# Fitting a nanobody to ribosomal protein uL24

The target, bacterial large ribosomal subunit protein uL24: MRTMKIKTGDRVEVLAGKDRGKSGKVIQTFPPERRVVVEGLGRLTRHLRARGNQKGQLVTFWRPVDVSNVALLCPKCGKKTRVGAKTLDTGKRVRVCKKCHETI

The starting nanobody: QVQLVETGGGLVQAGGSLRLSCAASGSVSRIEMMGWFRQAPGKEREFVATIFFDGGDTYYADSVKGRFTISRDNGKNMVYLQMHSLKPEDTAIYYCAARLRPTREYLDGYEYWGQGTQVTVSS

Predicted structure:
Amino acid sequence: MRTMKIKTGDRVEVLAGKDRGKSGKVIQTFPPERRVVVEGLGRLTRHLRARGNQKGQLVTFWRPVDVSNVALLCPKCGKKTRVGAKTLDTGKRVRVCKKCHETI
Amino acid sequence: QVQLVETGGGLVQAGGSLRLSCAASGSVSRIEMMGWFRQAPGKEREFVATIFFDGGDTYYADSVKGRFTISRDNGKNMVYLQMHSLKPEDTAIYYCAARLRPTREYLDGYEYWGQGTQVTVSS
């Protein structure tokens, strides 16, 4: 299974669909599904119905997006980029910006 | 267009502190992030720190993490770099840069740059 390189805390821009061009922080990832939740995007509000003695309530959900439809906003070069990886001399793997080649 | 003006550079002894300021003017409503870069003589310009205007998230180069703090006035187009525990290797011209929401794809990245302000740290 290919490792998903987008992590919680990354800032991304949506590349397609209704939210194309909008950006936000990744607040949750679903690696097996290769999807992420971007804060403020894909908002859904559902009414949870009352059950027994429990009152109904409104809850907010964020629709996940496929990682192929987001690009990382690189803090170092400021460009929308794909994320690469490299192995340091210490053996540690780090992420790199594919546009400026700096570690992220 | 956006114009950036850095202030606050100067000469300081090692271990000292300095605060750089960057004022942005012009089409400032489209700024998404502002950052600081530096260039020492004979070296390439390097990233120092950046702050996203939405949410205030910050990112730092490893060489300055824990010593430098980037911040922004609430709702203003002023960005600061507070520098502590300065070392001679921090000597450089410091540049403020801004990324705007792209209106065209070829304008992606840190599009606008200030003139720079000199920071000199003596041993």

The site on the target combines strands carrying Gly9, Arg11 and Lys25 with a turn and its flanks, from Leu73 to Lys80. Numbering is sequential along each chain, not by an antibody scheme, and residues belong to the nanobody unless assigned to the target.

All structures here, and all verdicts on whether binding improves, weakens or holds, are computed rather than measured. Each mutant is built from and compared with the working design, the best so far, initially the starting nanobody.

## Around the target's Pro75 and Gly78

Q: Thr50 in CDR2 rests against target Pro75, and Gly109 in CDR3 shares a backbone hydrogen bond with target Gly78. What does p.Thr50Met + p.Gly109Asn do?

A: It underperforms badly in silico, with no reliable bound pose, and the starting nanobody stays. Both side chains grow, so crowding at the turn is plausible.

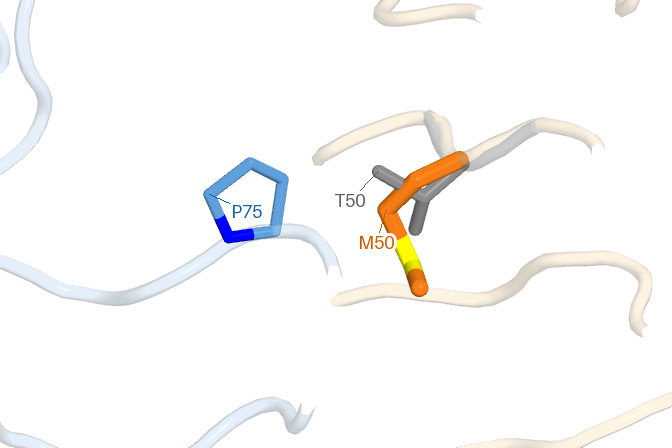
Here p.Thr50Met is overlaid on the earlier pose near target Pro75, with the old side chain gray, the new one orange and the target blue. Only one of the repeated predictions is pictured each time, with dashes for its possible hydrogen bonds; only those that persist from model to model count as bonds in the text.

Q: Asp54 holds target Arg11 through a salt bridge and a backbone hydrogen bond. What if it changes along with the glycine bonded to target Gly78, in p.Asp54Asn + p.Gly109Asn?

A: This mutant also falls far short in silico and cannot be placed with confidence. Suspicion falls on the shared Asn109, since glycine permits close approaches and backbone angles that other residues resist.

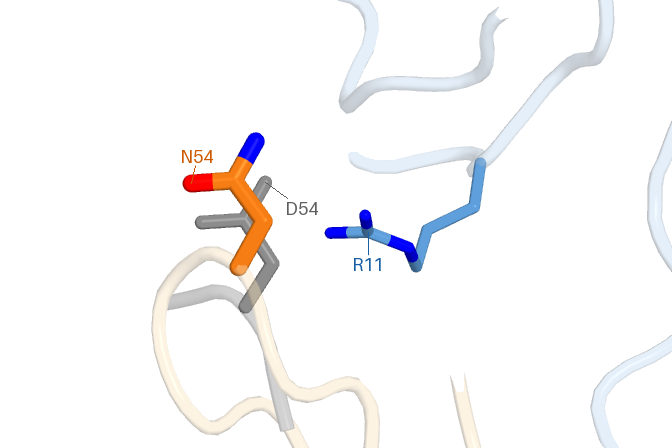
The replacement p.Asp54Asn is shown beside target Arg11.

Q: Met33 in CDR1 touches target Gly78, while Tyr110 lies against target Cys77 and Gly78 and hydrogen-bonds to the backbone of target Pro75. How does p.Met33Phe + p.Tyr110Asp fare?

A: It underperforms by a wide margin, with no dependable model of the complex. Trading a broad ring for a short acid may uncover the turn, though this pair cannot separate the two effects.

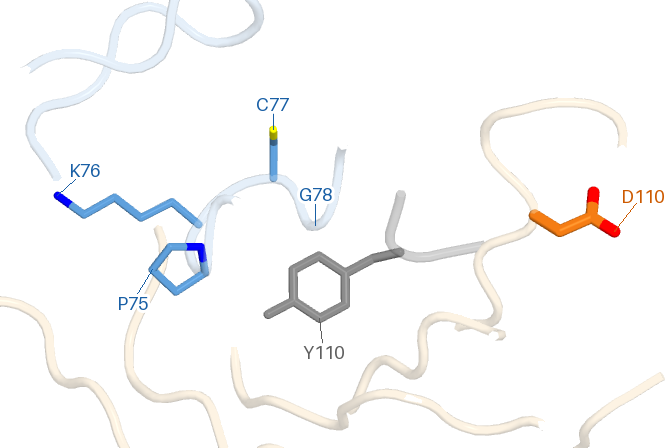
An overlay on the earlier pose shows p.Tyr110Asp with target Pro75 through Gly78.

Q: Gly109 bonds to target Gly78, whereas Glu111 has no steady partner. What comes of p.Gly109Asp + p.Glu111Arg?

A: The computed loss is large, and the binding geometry is unresolved. A side chain at 109 may disturb the backbone pairing, although the charge reversal at 111 could affect CDR3 indirectly.

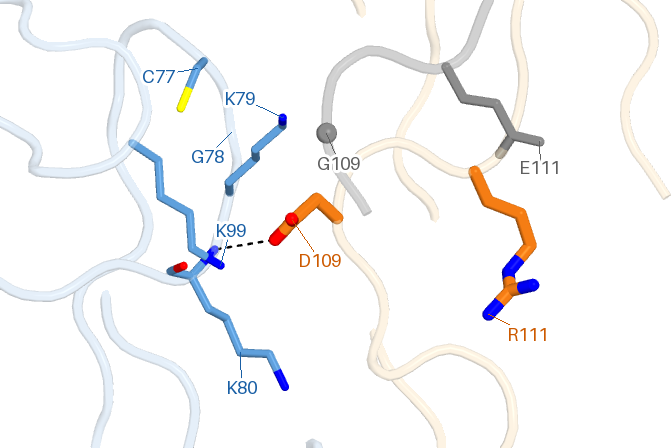
Both p.Gly109Asp and p.Glu111Arg appear with target Cys77 through Lys80 and target Lys99.

Q: Arg99 and Tyr110 both touch the turn, hydrogen-bonding to the target's backbone at Gly78 and Pro75 respectively. What follows from p.Arg99Ser + p.Tyr110Glu?

A: The mutant heavily underperforms in silico and finds no convincing pose. Serine probably cannot reach as arginine does, and glutamate offers neither tyrosine's ring nor its hydrogen-bond donor.

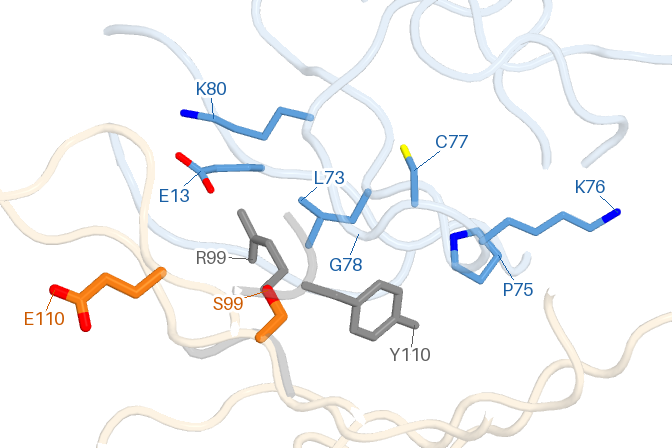
The earlier pose frames p.Arg99Ser + p.Tyr110Glu near target Glu13, Pro75 and Gly78.

Q: Return to Thr50, against target Pro75, and Gly109, paired with target Gly78. What about p.Thr50Val + p.Gly109Asp?

A: Again it underperforms severely, with no trustworthy placement. Valine is about the size of threonine, so the lost glycine seems the likelier cause, though threonine's hydroxyl may matter too.

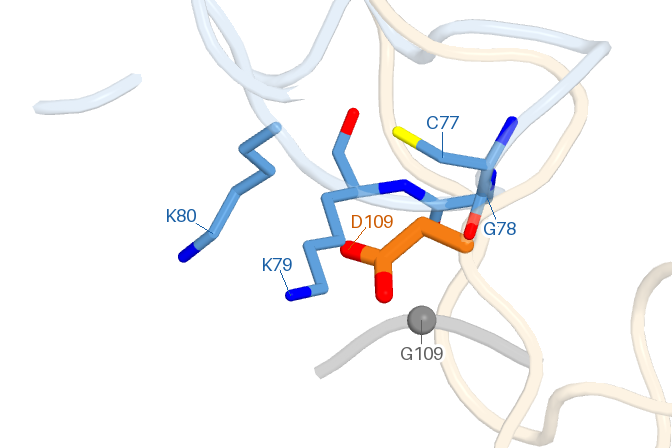
Laid onto the earlier pose, p.Gly109Asp is drawn with target Cys77 through Lys80.

## CDR2 and the target's strands

Q: Phe52 leans on target Arg11 and Leu73, while Tyr59 meets target Pro75 and hydrogen-bonds to the backbone of target Gly9. What happens with p.Phe52Gln + p.Tyr59Asn?

A: It greatly underperforms the working design in silico, leaving the pose uncertain. Two polar amides probably cannot replace the flat surfaces that rings present to proline, leucine and arginine.

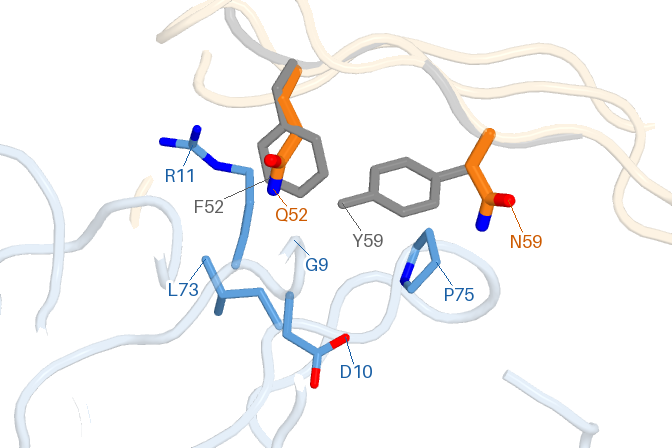
Target Gly9, Arg11, Leu73 and Pro75 accompany p.Phe52Gln + p.Tyr59Asn, overlaid on the earlier pose.

Q: With Thr50 beside target Pro75 and Phe52 against target Arg11 and Leu73, how does the nonpolar pair p.Thr50Pro + p.Phe52Leu do?

A: It does far worse, and no credible complex emerges. Proline may distort its strand by removing a backbone hydrogen-bond donor, and leucine may cover less of the target than phenylalanine.

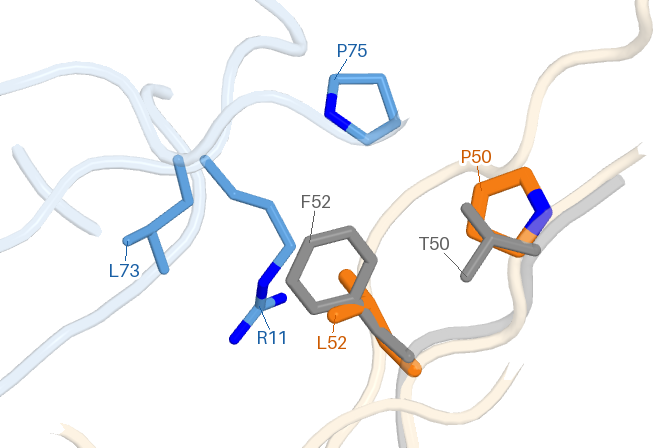
The pair p.Thr50Pro + p.Phe52Leu is set on the earlier pose with target Arg11, Leu73 and Pro75.

Q: Asp57 forms salt bridges with target Arg11 and Lys25, and Phe52 touches that same arginine. What is the effect of p.Phe52Leu + p.Asp57Ile?

A: In silico it underperforms sharply, without a settled pose. Beyond the missing ring, isoleucine would leave two positive target side chains without their acidic partner.

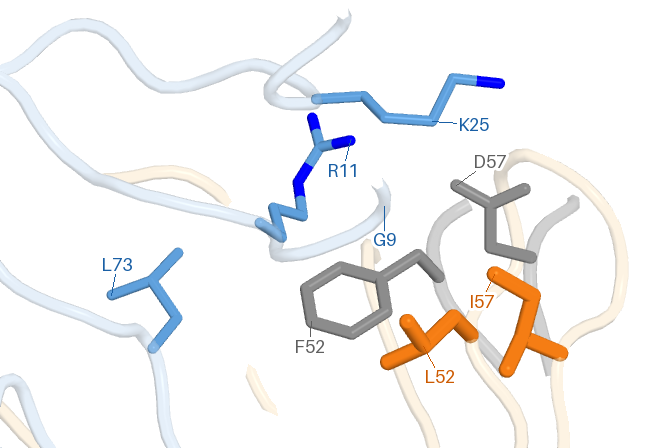
Target Gly9, Arg11, Lys25 and Leu73 are drawn around p.Phe52Leu + p.Asp57Ile.

## The target's turn, between CDR2 and CDR3

Q: Gly109 and Tyr110 hydrogen-bond to the target's backbone at Gly78 and Pro75. Where does p.Gly109Thr + p.Tyr110Phe land?

A: It lands far below the working design, with no reliable placement. Keeping the ring is not enough here; the branched threonine, the missing hydroxyl or both may be responsible.

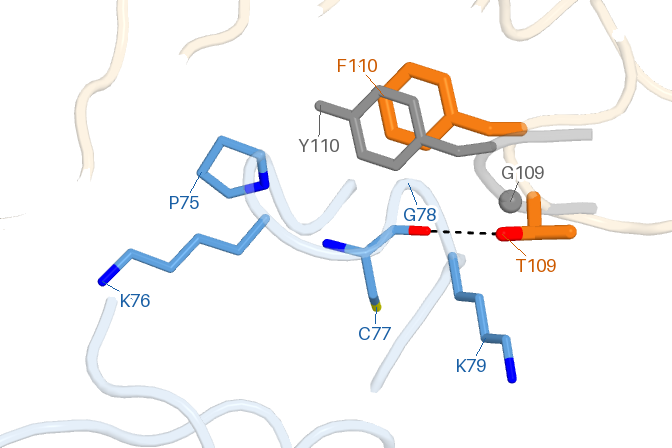
This view shows p.Gly109Thr + p.Tyr110Phe along target Pro75 through Lys79.

Q: Asp108 lies against target Lys79 and hydrogen-bonds to the backbone of target Lys80, while Tyr110 covers the turn. What does p.Asp108Gly + p.Tyr110Asp bring?

A: It strongly underperforms in silico, and its position on the target is unclear. Removing both side chains probably strips support from either side of Gly109.

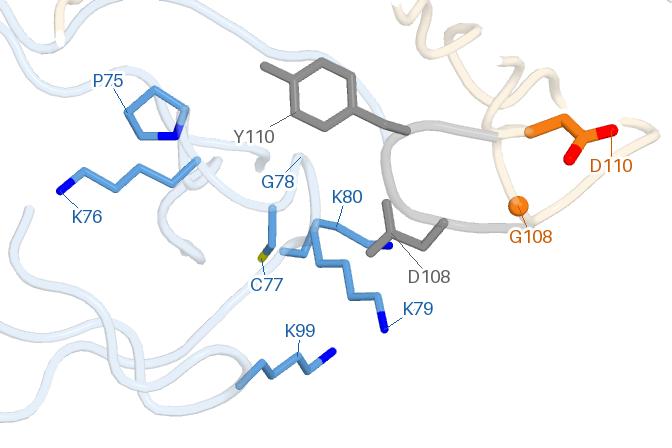
Superimposed on the earlier pose, p.Asp108Gly + p.Tyr110Asp appears with target Pro75 through Lys80.

Q: Phe52 contacts target Arg11 and Leu73, and Asp108 contacts target Lys79 and Lys80. How about p.Phe52Gln + p.Asp108Glu?

A: This mutant fares much worse and yields no dependable pose. Glutamate keeps the charge but may overshoot the backbone hydrogen bond, and losing the ring at 52 could be enough by itself.

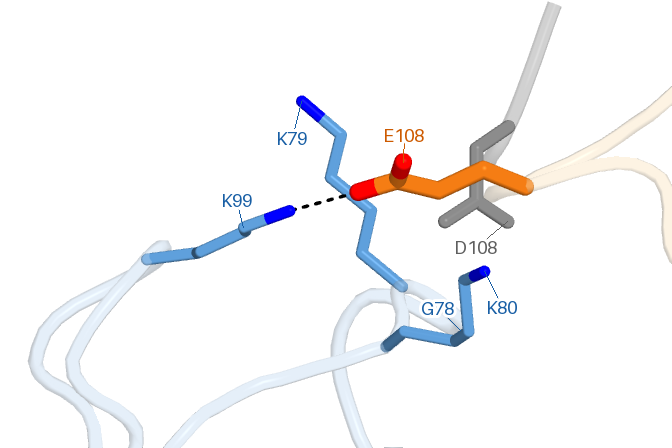
The replacement p.Asp108Glu is shown with the target's Gly78, Lys79, Lys80 and Lys99.

Q: Tyr59 spans target Gly9 and Pro75, and Gly109 pairs with target Gly78. What results from p.Tyr59Val + p.Gly109His?

A: It underperforms drastically in silico, with the complex poorly defined. Valine may fall short of the proline, while histidine adds bulk where two backbones meet.

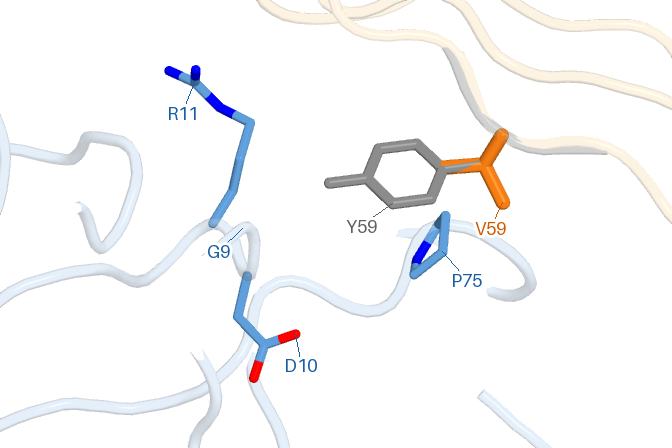
Target Gly9 through Arg11 and Pro75 are drawn with p.Tyr59Val on the earlier pose.

Q: Arg99 and Gly109 both hydrogen-bond to target Gly78. What does p.Arg99Ile + p.Gly109His do?

A: The predicted drop is steep and no pose is convincing, so the starting nanobody remains the working design. Isoleucine's side chain cannot donate a hydrogen bond, and histidine may obstruct the other link to that glycine.

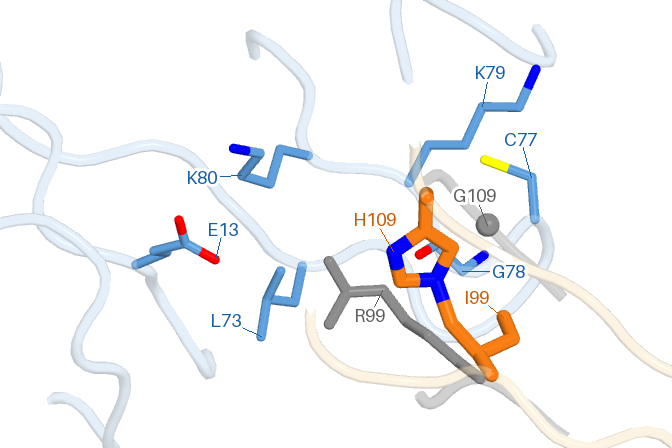
An overlay on the earlier pose places p.Arg99Ile + p.Gly109His near target Glu13, Gly78 and Lys80.

## Around the target's Arg11 and Lys25

Q: Asp54 has a salt bridge and a backbone hydrogen bond to target Arg11, and Tyr59 bonds to target Gly9 while touching target Pro75. How does p.Asp54Pro + p.Tyr59Phe fare?

A: It outperforms the starting nanobody in silico and becomes the working design. Pro54 keeps the backbone bond, Phe59 stays against target Pro75, and framework Phe47 now reaches that proline too. The salt bridge and the bond to target Gly9 are gone, so both appear dispensable here. A stiffer CDR2 or a snugger nonpolar fit may explain the gain, but neither replacement is tested alone.

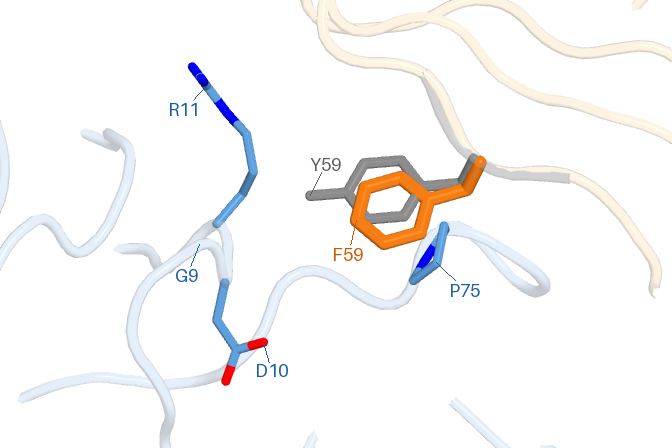
The replacement p.Tyr59Phe appears with target Gly9, Asp10, Arg11 and Pro75.

Q: Arg30 has no steady target contact, while Asp57 pairs its charge with target Arg11 and Lys25. What comes of p.Arg30Ser + p.Asp57Thr?

A: It underperforms the new working design in silico and is dropped. Ser30 likewise lacks a partner, and Thr57 only grazes target Gly9, Arg11 and Lys25. Arg99 also stops pressing against target Gly78, as does Tyr110 against target Lys76. The lost salt bridges are the likeliest cause.

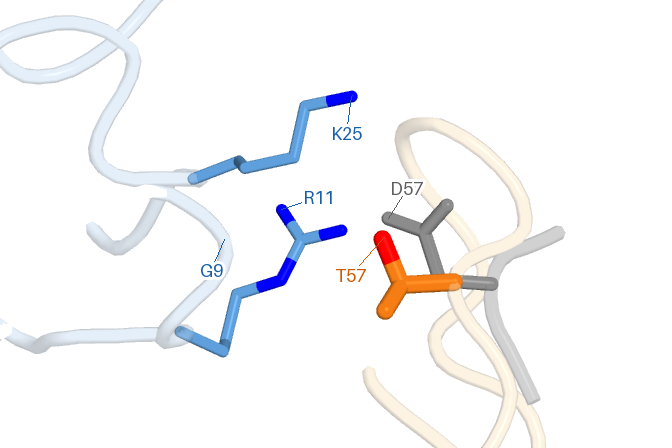
Target Gly9, Arg11 and Lys25 are shown with p.Asp57Thr.

## From the target's Leu73 to Lys80

Q: In this working design, Asp108 engages target Lys79 and Lys80, and Tyr110 lies along target Pro75 through Gly78, hydrogen-bonding to target Pro75 and Cys77. What does p.Asp108Gly + p.Tyr110Asp do in this setting?

A: As before, it underperforms by a large margin and has no secure pose. The revised CDR2 apparently cannot compensate for these CDR3 changes.

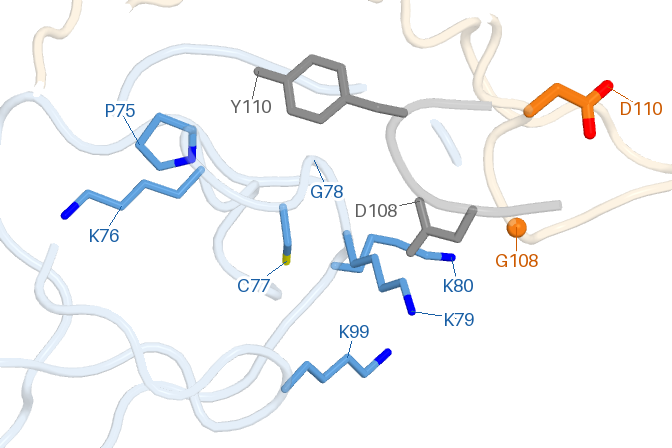
The earlier pose carries p.Asp108Gly + p.Tyr110Asp beside target Pro75 through Lys80.

Q: Phe59 and Tyr110 both touch target Pro75. What happens with p.Phe59Tyr + p.Tyr110Asp, which restores the original residue at 59?

A: The mutant is far weaker in silico and cannot be reliably positioned. Because Tyr59 is compatible with a modelled complex in the starting nanobody, losing Tyr110 is probably the main problem.

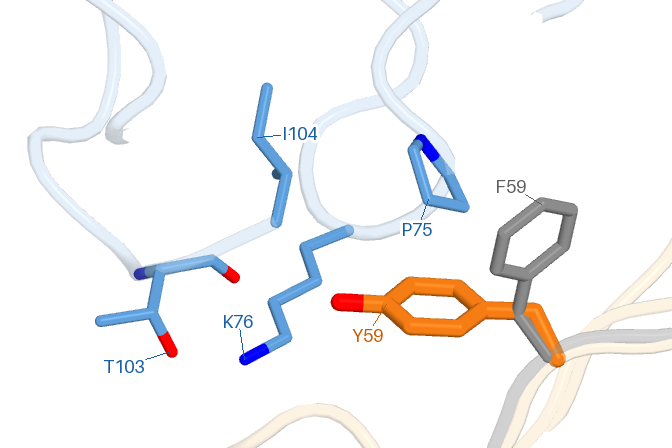
Laid onto the earlier pose, p.Phe59Tyr is drawn with the target's Pro75, Lys76, Thr103 and Ile104.

Q: Met33 sits against target Pro75 and Gly78, and Glu105 forms a salt bridge with target Lys80. What follows from p.Met33Phe + p.Glu105Ser?

A: It outperforms the working design in silico, and both replacements are kept. Phe33 nestles against target Leu73, Cys74 and Pro75, while Ser105 has no steady partner. Phe52 gains target Ser23 and Gly24, and Phe59 gains target Arg11. Meanwhile Phe47 and Phe52 leave target Pro75, and Pro54 loses its bond to target Arg11.

The new ring plausibly suits this nonpolar patch, although Ser105 may contribute. The result also suggests that Asp110 was the main liability when Phe33 first appeared.

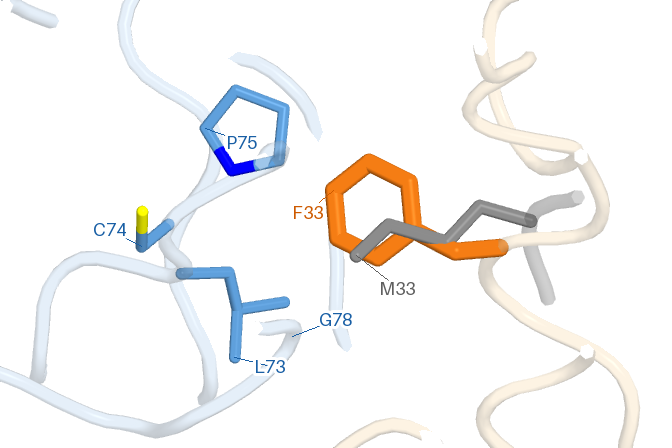
The replacement p.Met33Phe is shown with target Leu73, Cys74, Pro75 and Gly78.

## The whole interface

The best design carries p.Met33Phe + p.Asp54Pro + p.Tyr59Phe + p.Glu105Ser. It far outperforms the start in silico, and its interface is predicted with moderate confidence.

Its sequence: QVQLVETGGGLVQAGGSLRLSCAASGSVSRIEFMGWFRQAPGKEREFVATIFFPGGDTFYADSVKGRFTISRDNGKNMVYLQMHSLKPEDTAIYYCAARLRPTRSYLDGYEYWGQGTQVTVSS

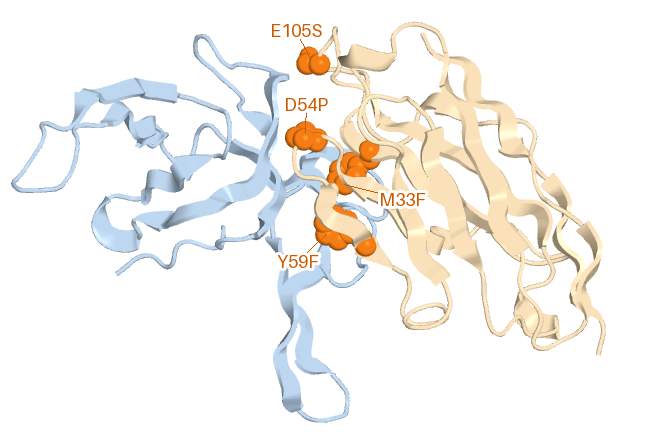
The final complex shows the target in pale blue and the nanobody in pale orange, with side chains changed from the start as orange spheres.

The predictions favor a binder that surrounds the target's turn with rings and hydrogen-bonds to its backbone. Phe33, Phe59, Tyr110 and the small Thr50 meet target Pro75, Phe47 meets target Lys76, and Phe52 covers target Arg11, Ser23 and Gly24. The long Arg99, the short acid Asp108, Gly109 and Tyr110 supply the bonds to the backbone.

Charge is favored selectively. Asp57 pairs with target Lys25 and Arg99 with target Glu13, whereas the acids at 54 and 105 can give way to proline and serine.

The predictions argue against adding a side chain at 109, putting an acid at 110, removing the ring at 52 or 59, or neutralizing 57. Since every mutant carries two replacements, these lessons are inferences, best supported for the repeatedly tested Gly109 and Tyr110.